How does a small helical protein grip a site made mostly of loops? The site in question, on a thioredoxin family protein from Micrococcales, mixes prolines, glycines and aromatic rings with scattered charges, so a binder must cover nonpolar patches while accommodating exposed backbone and charged groups. All structures here are models, and every verdict on binding is a prediction drawn from them, not a measurement.

Target: MAVELLIWSGCPSHDDARTRLRETLDALGRTDEPIEERWVESEGDAAALGFIGSPTIRVDGVEVVPFDEGEPTGLTCRVYLTRAGKYSPLPDRDDLREGLERLLTSR

Starting binder: MRAKLIRELKRHIALLKEAIAKAKLTDNNERRFKKLASKSQHVVENSNDLDEIRFPIMLTEQAIAELEEIIAN

Computed backbone of the complex, before any changes:
């Protein structure tokens, strides 16, 4: 089971994303859970990975935070919609926690 | 500060729409840039959060630069 952080250097949110992901895993009692970082730096890789923007977080290839079907791929910042109704460069903390909890404890 | 950021975002949206019209784009890229324009306009109309306004300013700047490279080649 692998927690992956997919990031693009052109989006400045990657440090904050890394921090939020670590904090969330720690709060779930997963202090030893490694985060596998993958830098996505070509349009070809973005297409091959289904990368819809930085940051993207996956557990065993499954998206942790829900997204609209058919989102275009590319070297871009991902646009999250928070529970407060705001567009954000980072996933909503509660969406992230619930998604990680579900995927890391399933079977 | 908000008024200045909103004026800047409006200018970026106009430039973005013009560049989209000029560039020869794949279906994927056309959807990506058009969605950015739409979300940016939503922020113009609805947001009082300076960080929420700064985010699409950065995104549209990057997109305009990318589109200008596409147009030039």
């Amino acid at each position: 089971m692998a927690v992956e952080l997919l990031i693009w250097s052109g989006c400045p949110s990657h440090d904050d994303a890394r921090t939020r992901l670590r904090e969330t895993l720690d709060a779930l009692g997963r202090t030893d859970e490694p985060i596998e970082e993958r830098w996505v730096e070509s349009e070809g890789d973005a297409a091959a990975l289904g990368f819809i923007g930085s940051p993207t977080i996956r557990v065993d290839g499954v998206e942790v935070v829900p997204f609209d079907e058919g989102e275009p791929t590319g070297l871009t910042c991902r646009v999250y919609l928070t529970r407060a109704g705001k567009y954000s460069p980072l996933p909503d903390r509660d969406d992230l926690r619930e998604g990680l909890e579900r995927l890391l404890t399933s079977r | 500060m908000r008024a200045k950021l909103i004026r800047e975002l409006k200018r970026h949206i106009a430039l973005l729409k013009e560049a989209i019209a000029k560039a020869k784009l794949t279906d994927n890229n056309e959807r990506r840039f058009k969605k950015l324009a739409s979300k940016s306009q939503h922020v113009v109309e609805n947001s009082n959060d300076l960080d929420e306004i700064r985010f699409p300013i950065m995104l549209t700047e990057q997109a305009i630069a990318e589109l200008e490279e596409i147009i030039a080649n």

Binder helix 2 runs past the target's E71, P72 and Y87, while helix 3 meets the target's P12, C77, V79 and K86 through P89. Residues belong to the binder unless marked as the target's. Each mutant is built on and compared with the baseline, the best design so far.

What does E45->D do in helix 2?

Prediction: The mutant underperforms in silico by a wide margin. Neither residue holds a steady contact with the target, so contacts do not explain the loss. Aspartate keeps the charge but suits helices less well, which may matter here.

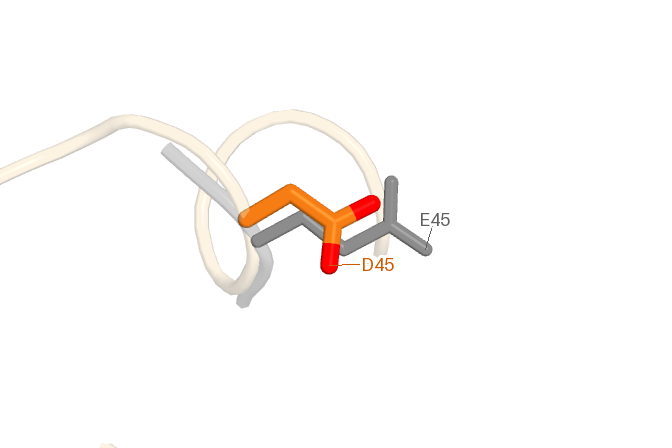
E45->D, with no target residue close enough to draw; close-ups show old side chains in gray, new ones in orange and target residues in blue. In every panel, a dashed line is a polar contact in that particular model; only those that persist from model to model count as bonds in the text.

How does N29->D, earlier in that helix, fare?

Prediction: It falls far below the baseline in silico. N29 has no lasting target contact, yet swapping its amide for a similarly sized carboxylate leaves no reliable bound model. The added negative charge may be responsible, but no contact shows this.

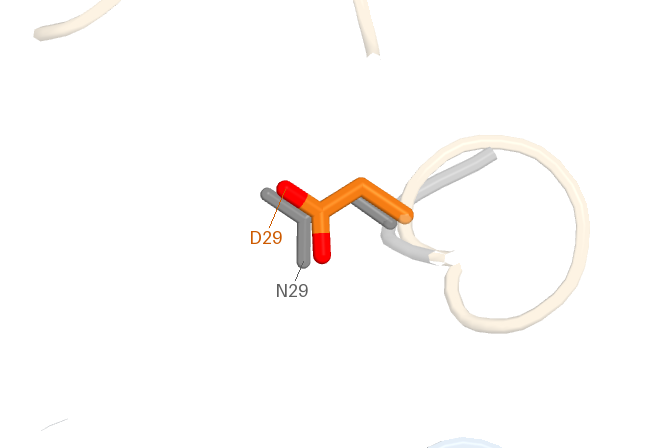
N29->D laid onto the earlier design's pose, with no target residue in range.

What follows from the charge reversal E30->R in helix 2?

Prediction: This mutant outperforms in silico and becomes the baseline. Neither side chain engages the target steadily. One possibility is that a more positive helix better suits the region around the target's E71.

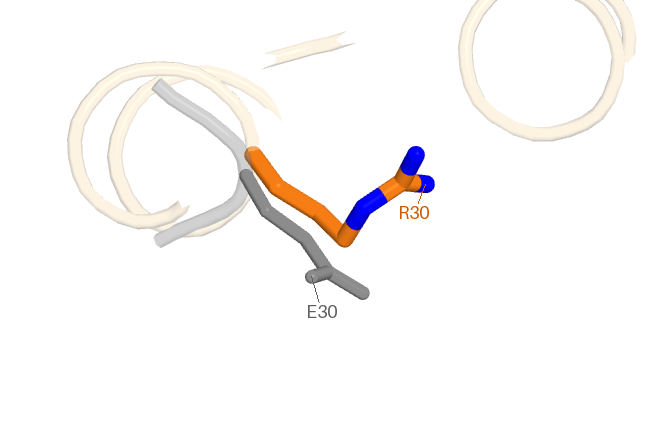
E30->R, with no target residue near enough to show.

And K35->H, in the middle of helix 2?

Prediction: It badly underperforms in silico. K35 forms a salt bridge with the target's E71 and rests against the target's P72, whereas the mutant cannot be placed with confidence. Histidine, shorter and mostly neutral, probably cannot reproduce that fit.

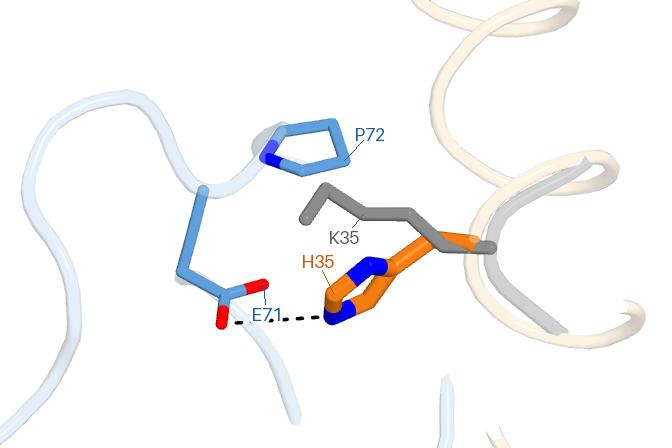
K35->H beside target E71 and P72.

What happens with M58->Q in helix 3?

Prediction: In silico, the mutant underperforms severely. M58 lies against the target's P12, and with glutamine the binding pose becomes uncertain. The side chains are similar in length, which suggests that the proline ring needs a nonpolar partner.

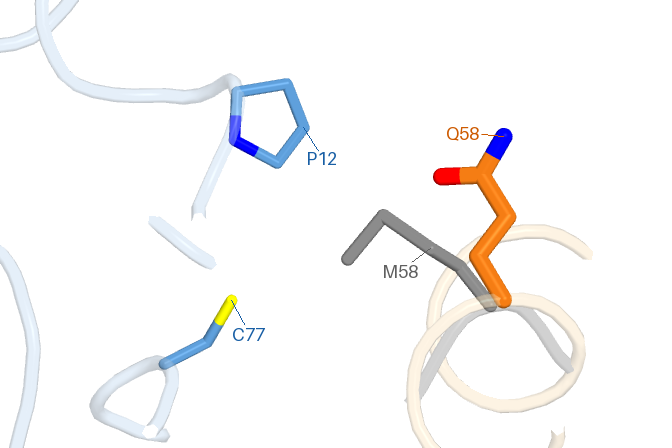
M58->Q laid onto the earlier design's pose, near target P12 and C77.

How do L16->V and E18->D fare together in helix 1?

Prediction: The pair outperforms in silico, and both are carried forward. Each shortens a side chain that has no steady target contact before or after. The interface offers no explanation, and neither substitution can be credited alone.

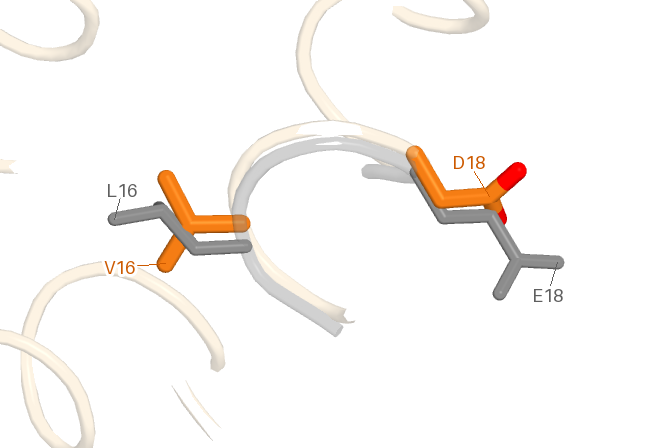
L16->V and E18->D, with no target residue in range.

What comes of P56->F in helix 3?

Prediction: It outperforms in silico, giving a new baseline. P56 has no lasting target contact, but F56 settles against the target's Y87, as E52 now does too. Meanwhile, H42 and F55 leave that tyrosine, and K39 leaves the target's V79. The gain plausibly comes from pairing aromatic rings, from restoring a helical backbone NH that proline lacks, or both.

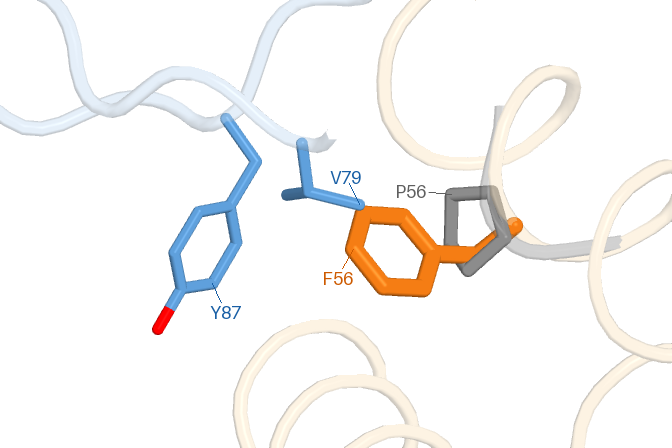
P56->F with target V79 and Y87.

What about R31->Y with K35->W in helix 2?

Prediction: The double mutant underperforms in silico. Y31 keeps arginine's hydrogen bond to the target's G70 backbone and its contact with the target's P72, and also leans on that glycine. W35 touches the target's E71, P72 and V79 but cannot make lysine's salt bridge. F55 regains the target's Y87, while N28 loses the target's P72 and Q62 the target's W8. The bulky rings may shift the fit, though their effects cannot be separated.

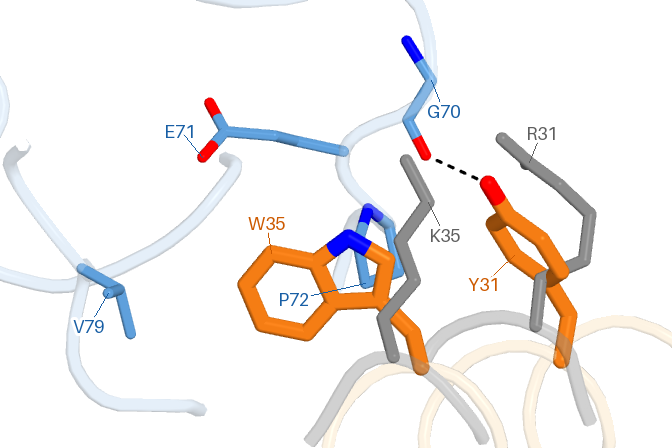
R31->Y and K35->W among target G70, E71, P72 and V79.

Does L59->M in helix 3 change anything?

Prediction: It roughly matches the baseline in silico and is not kept. Methionine preserves leucine's contact with the target's C77 and extends to the target's V79, while F55 also reaches the cysteine. The extra nonpolar contact brings no evident benefit.

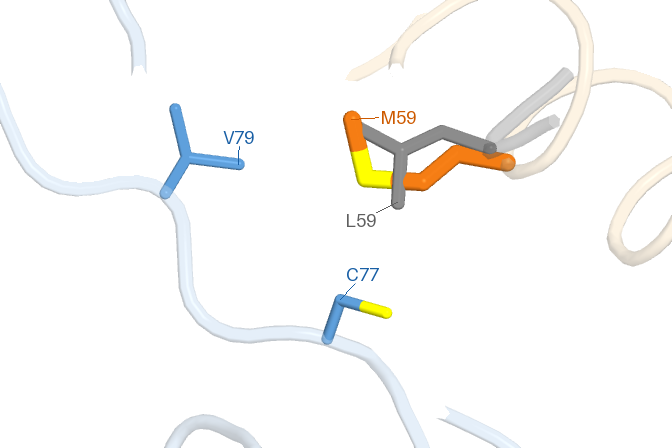
L59->M next to target C77 and V79.

How does F55->I, a turn earlier, compare?

Prediction: This one underperforms in silico. F55 spans the target's V79, S88 and P89, whereas isoleucine reaches only the proline. R32 picks up the target's T76 and K39 the target's V79, but Q62 loses the target's W8. The patch seems to need a broad ring, beyond nonpolar character alone.

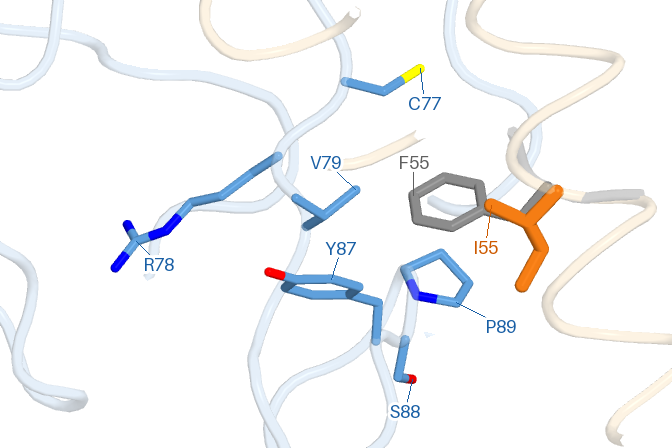
F55->I with target C77, R78, V79, Y87, S88 and P89.

What is the effect of L59->V?

Prediction: The mutant ties with the baseline in silico, near enough, and is set aside. Valine still touches the target's C77, F55 joins it there, and R32 gains the target's G74. Since leucine, methionine and valine all serve, size appears flexible at this nonpolar position.

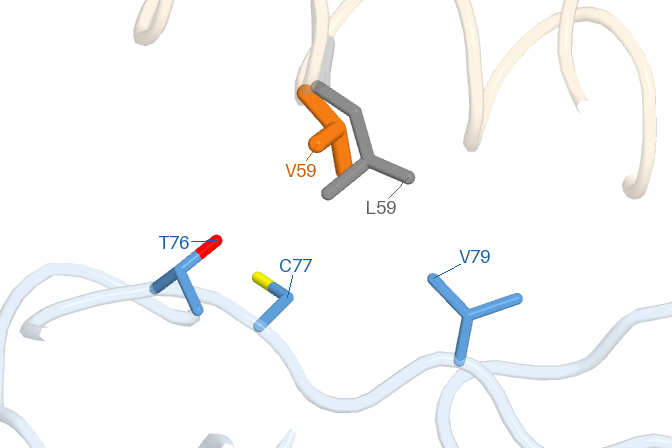
L59->V near target T76, C77 and V79.

What does K17->E do in helix 1?

Prediction: In silico, it makes little difference, so K17 stays. Neither residue contacts the target steadily, which is probably why the charge can be reversed.

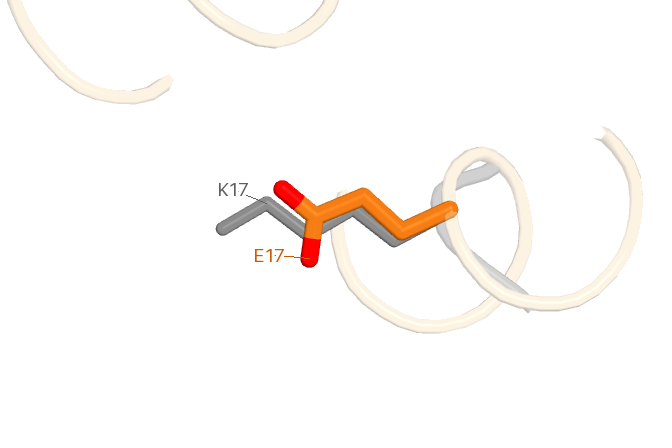
K17->E, with no target residue close enough to draw.

How do E52->I and F56->Q fare in helix 3?

Prediction: Together they underperform heavily in silico, leaving no dependable pose. In the baseline, E52 lies against the target's K86 and Y87 and hydrogen-bonds to the tyrosine's backbone, while F56 also meets that tyrosine. Isoleucine's side chain cannot hydrogen-bond and glutamine has no ring, so either change could be responsible.

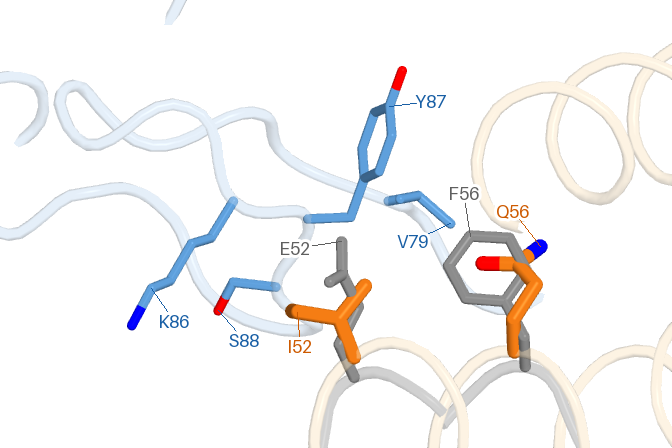
E52->I and F56->Q with target V79, K86, Y87 and S88.

What if R32->E in helix 2 is combined with E52->K?

Prediction: The combination sharply underperforms in silico. R32 normally rests on the target's P72 and E52 on the target's K86 and Y87, but the mutant has no trustworthy placement. Each reversal may put like charges near one another, E32 with the target's E71 and K52 with the target's K86. Their separate costs are unknown.

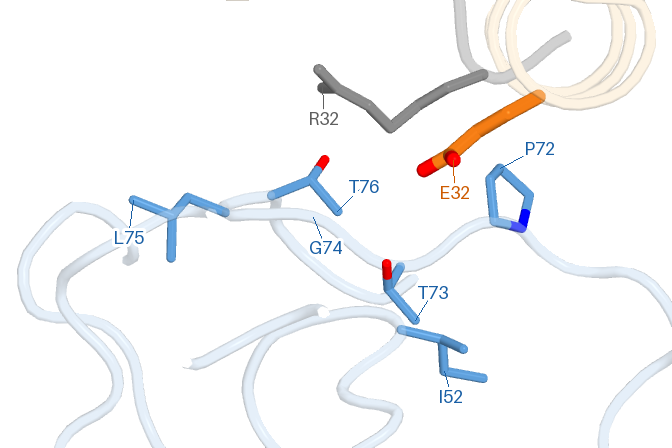
R32->E with target I52, P72, T73, G74, L75 and T76.

How does R31->D fare by itself?

Prediction: It performs about level with the baseline in silico and is not adopted. Aspartate still touches the target's P72 but loses the hydrogen bond to the target's G70. K35 also lets go of the target's E71 and P72, so even its salt bridge appears dispensable in this setting.

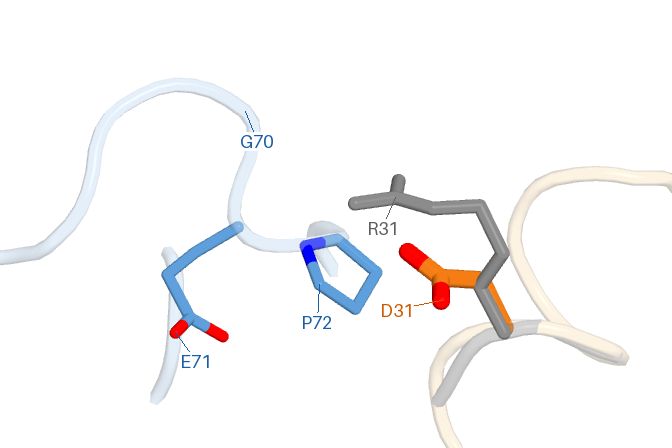
R31->D beside target G70, E71 and P72.

And what does K35->P do?

Prediction: The mutant underperforms in silico. Proline keeps neither the salt bridge to the target's E71 nor the contact with the target's P72, and it may distort helix 2. Since R31->D sheds those contacts without evident cost, their loss is unlikely to be the whole explanation.

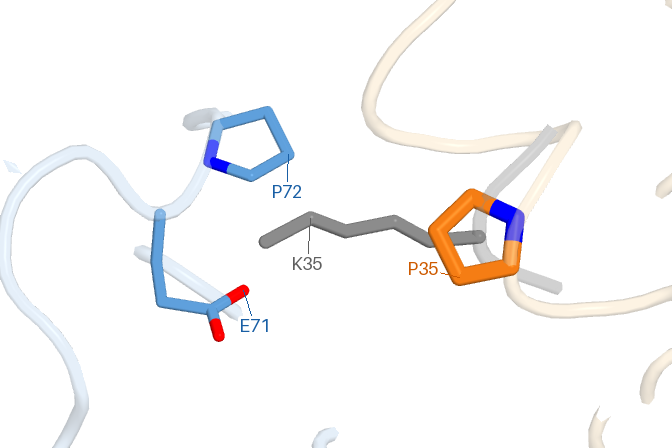
K35->P beside target E71 and P72.

The best design carries L16->V, E18->D, E30->R and P56->F. It far outperforms the starting binder in silico, and its interface is modelled with confidence.

Final binder: MRAKLIRELKRHIALVKDAIAKAKLTDNNRRRFKKLASKSQHVVENSNDLDEIRFFIMLTEQAIAELEEIIAN

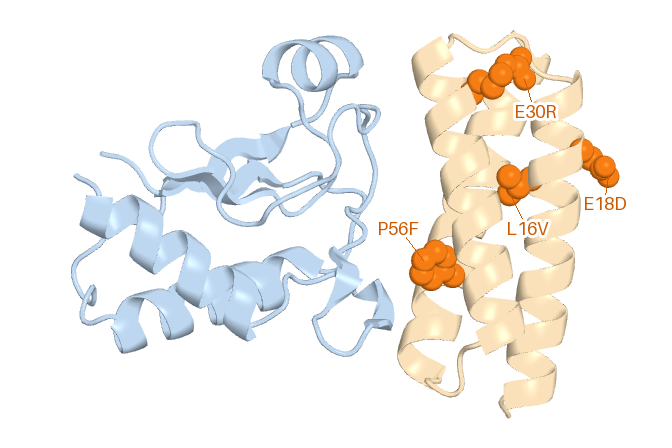
The final complex, with the target pale blue, the binder pale orange and side chains that differ from the start as orange spheres.

For this target, the predictions favor a nonpolar face on helix 3: a broad ring at 55 over the target's V79, S88 and P89, phenylalanine at 56 against the target's Y87, and methionine at 58 on the target's P12. Position 59, against the target's C77, accepts nonpolar side chains of several sizes.

Around that face, they favor keeping K35 by the target's E71 and P72, while position 31 is more forgiving. R32 on the target's P72 and E52 at the target's K86 and Y87 also look worth keeping, though both are changed only in double mutants. Other modelled contacts go untested, including N28 with the target's T73 backbone, D49 with the target's K86 and Q62 with the target's G10 backbone.

The predictions disfavor histidine or proline at 35, paired aromatics at 31 and 35, isoleucine at 55 and glutamine at 58. Positions without steady contacts also deserve care: arginine at 30 and the V16/D18 pair are predicted to help, while aspartate at 29 or 45 is predicted to be very costly.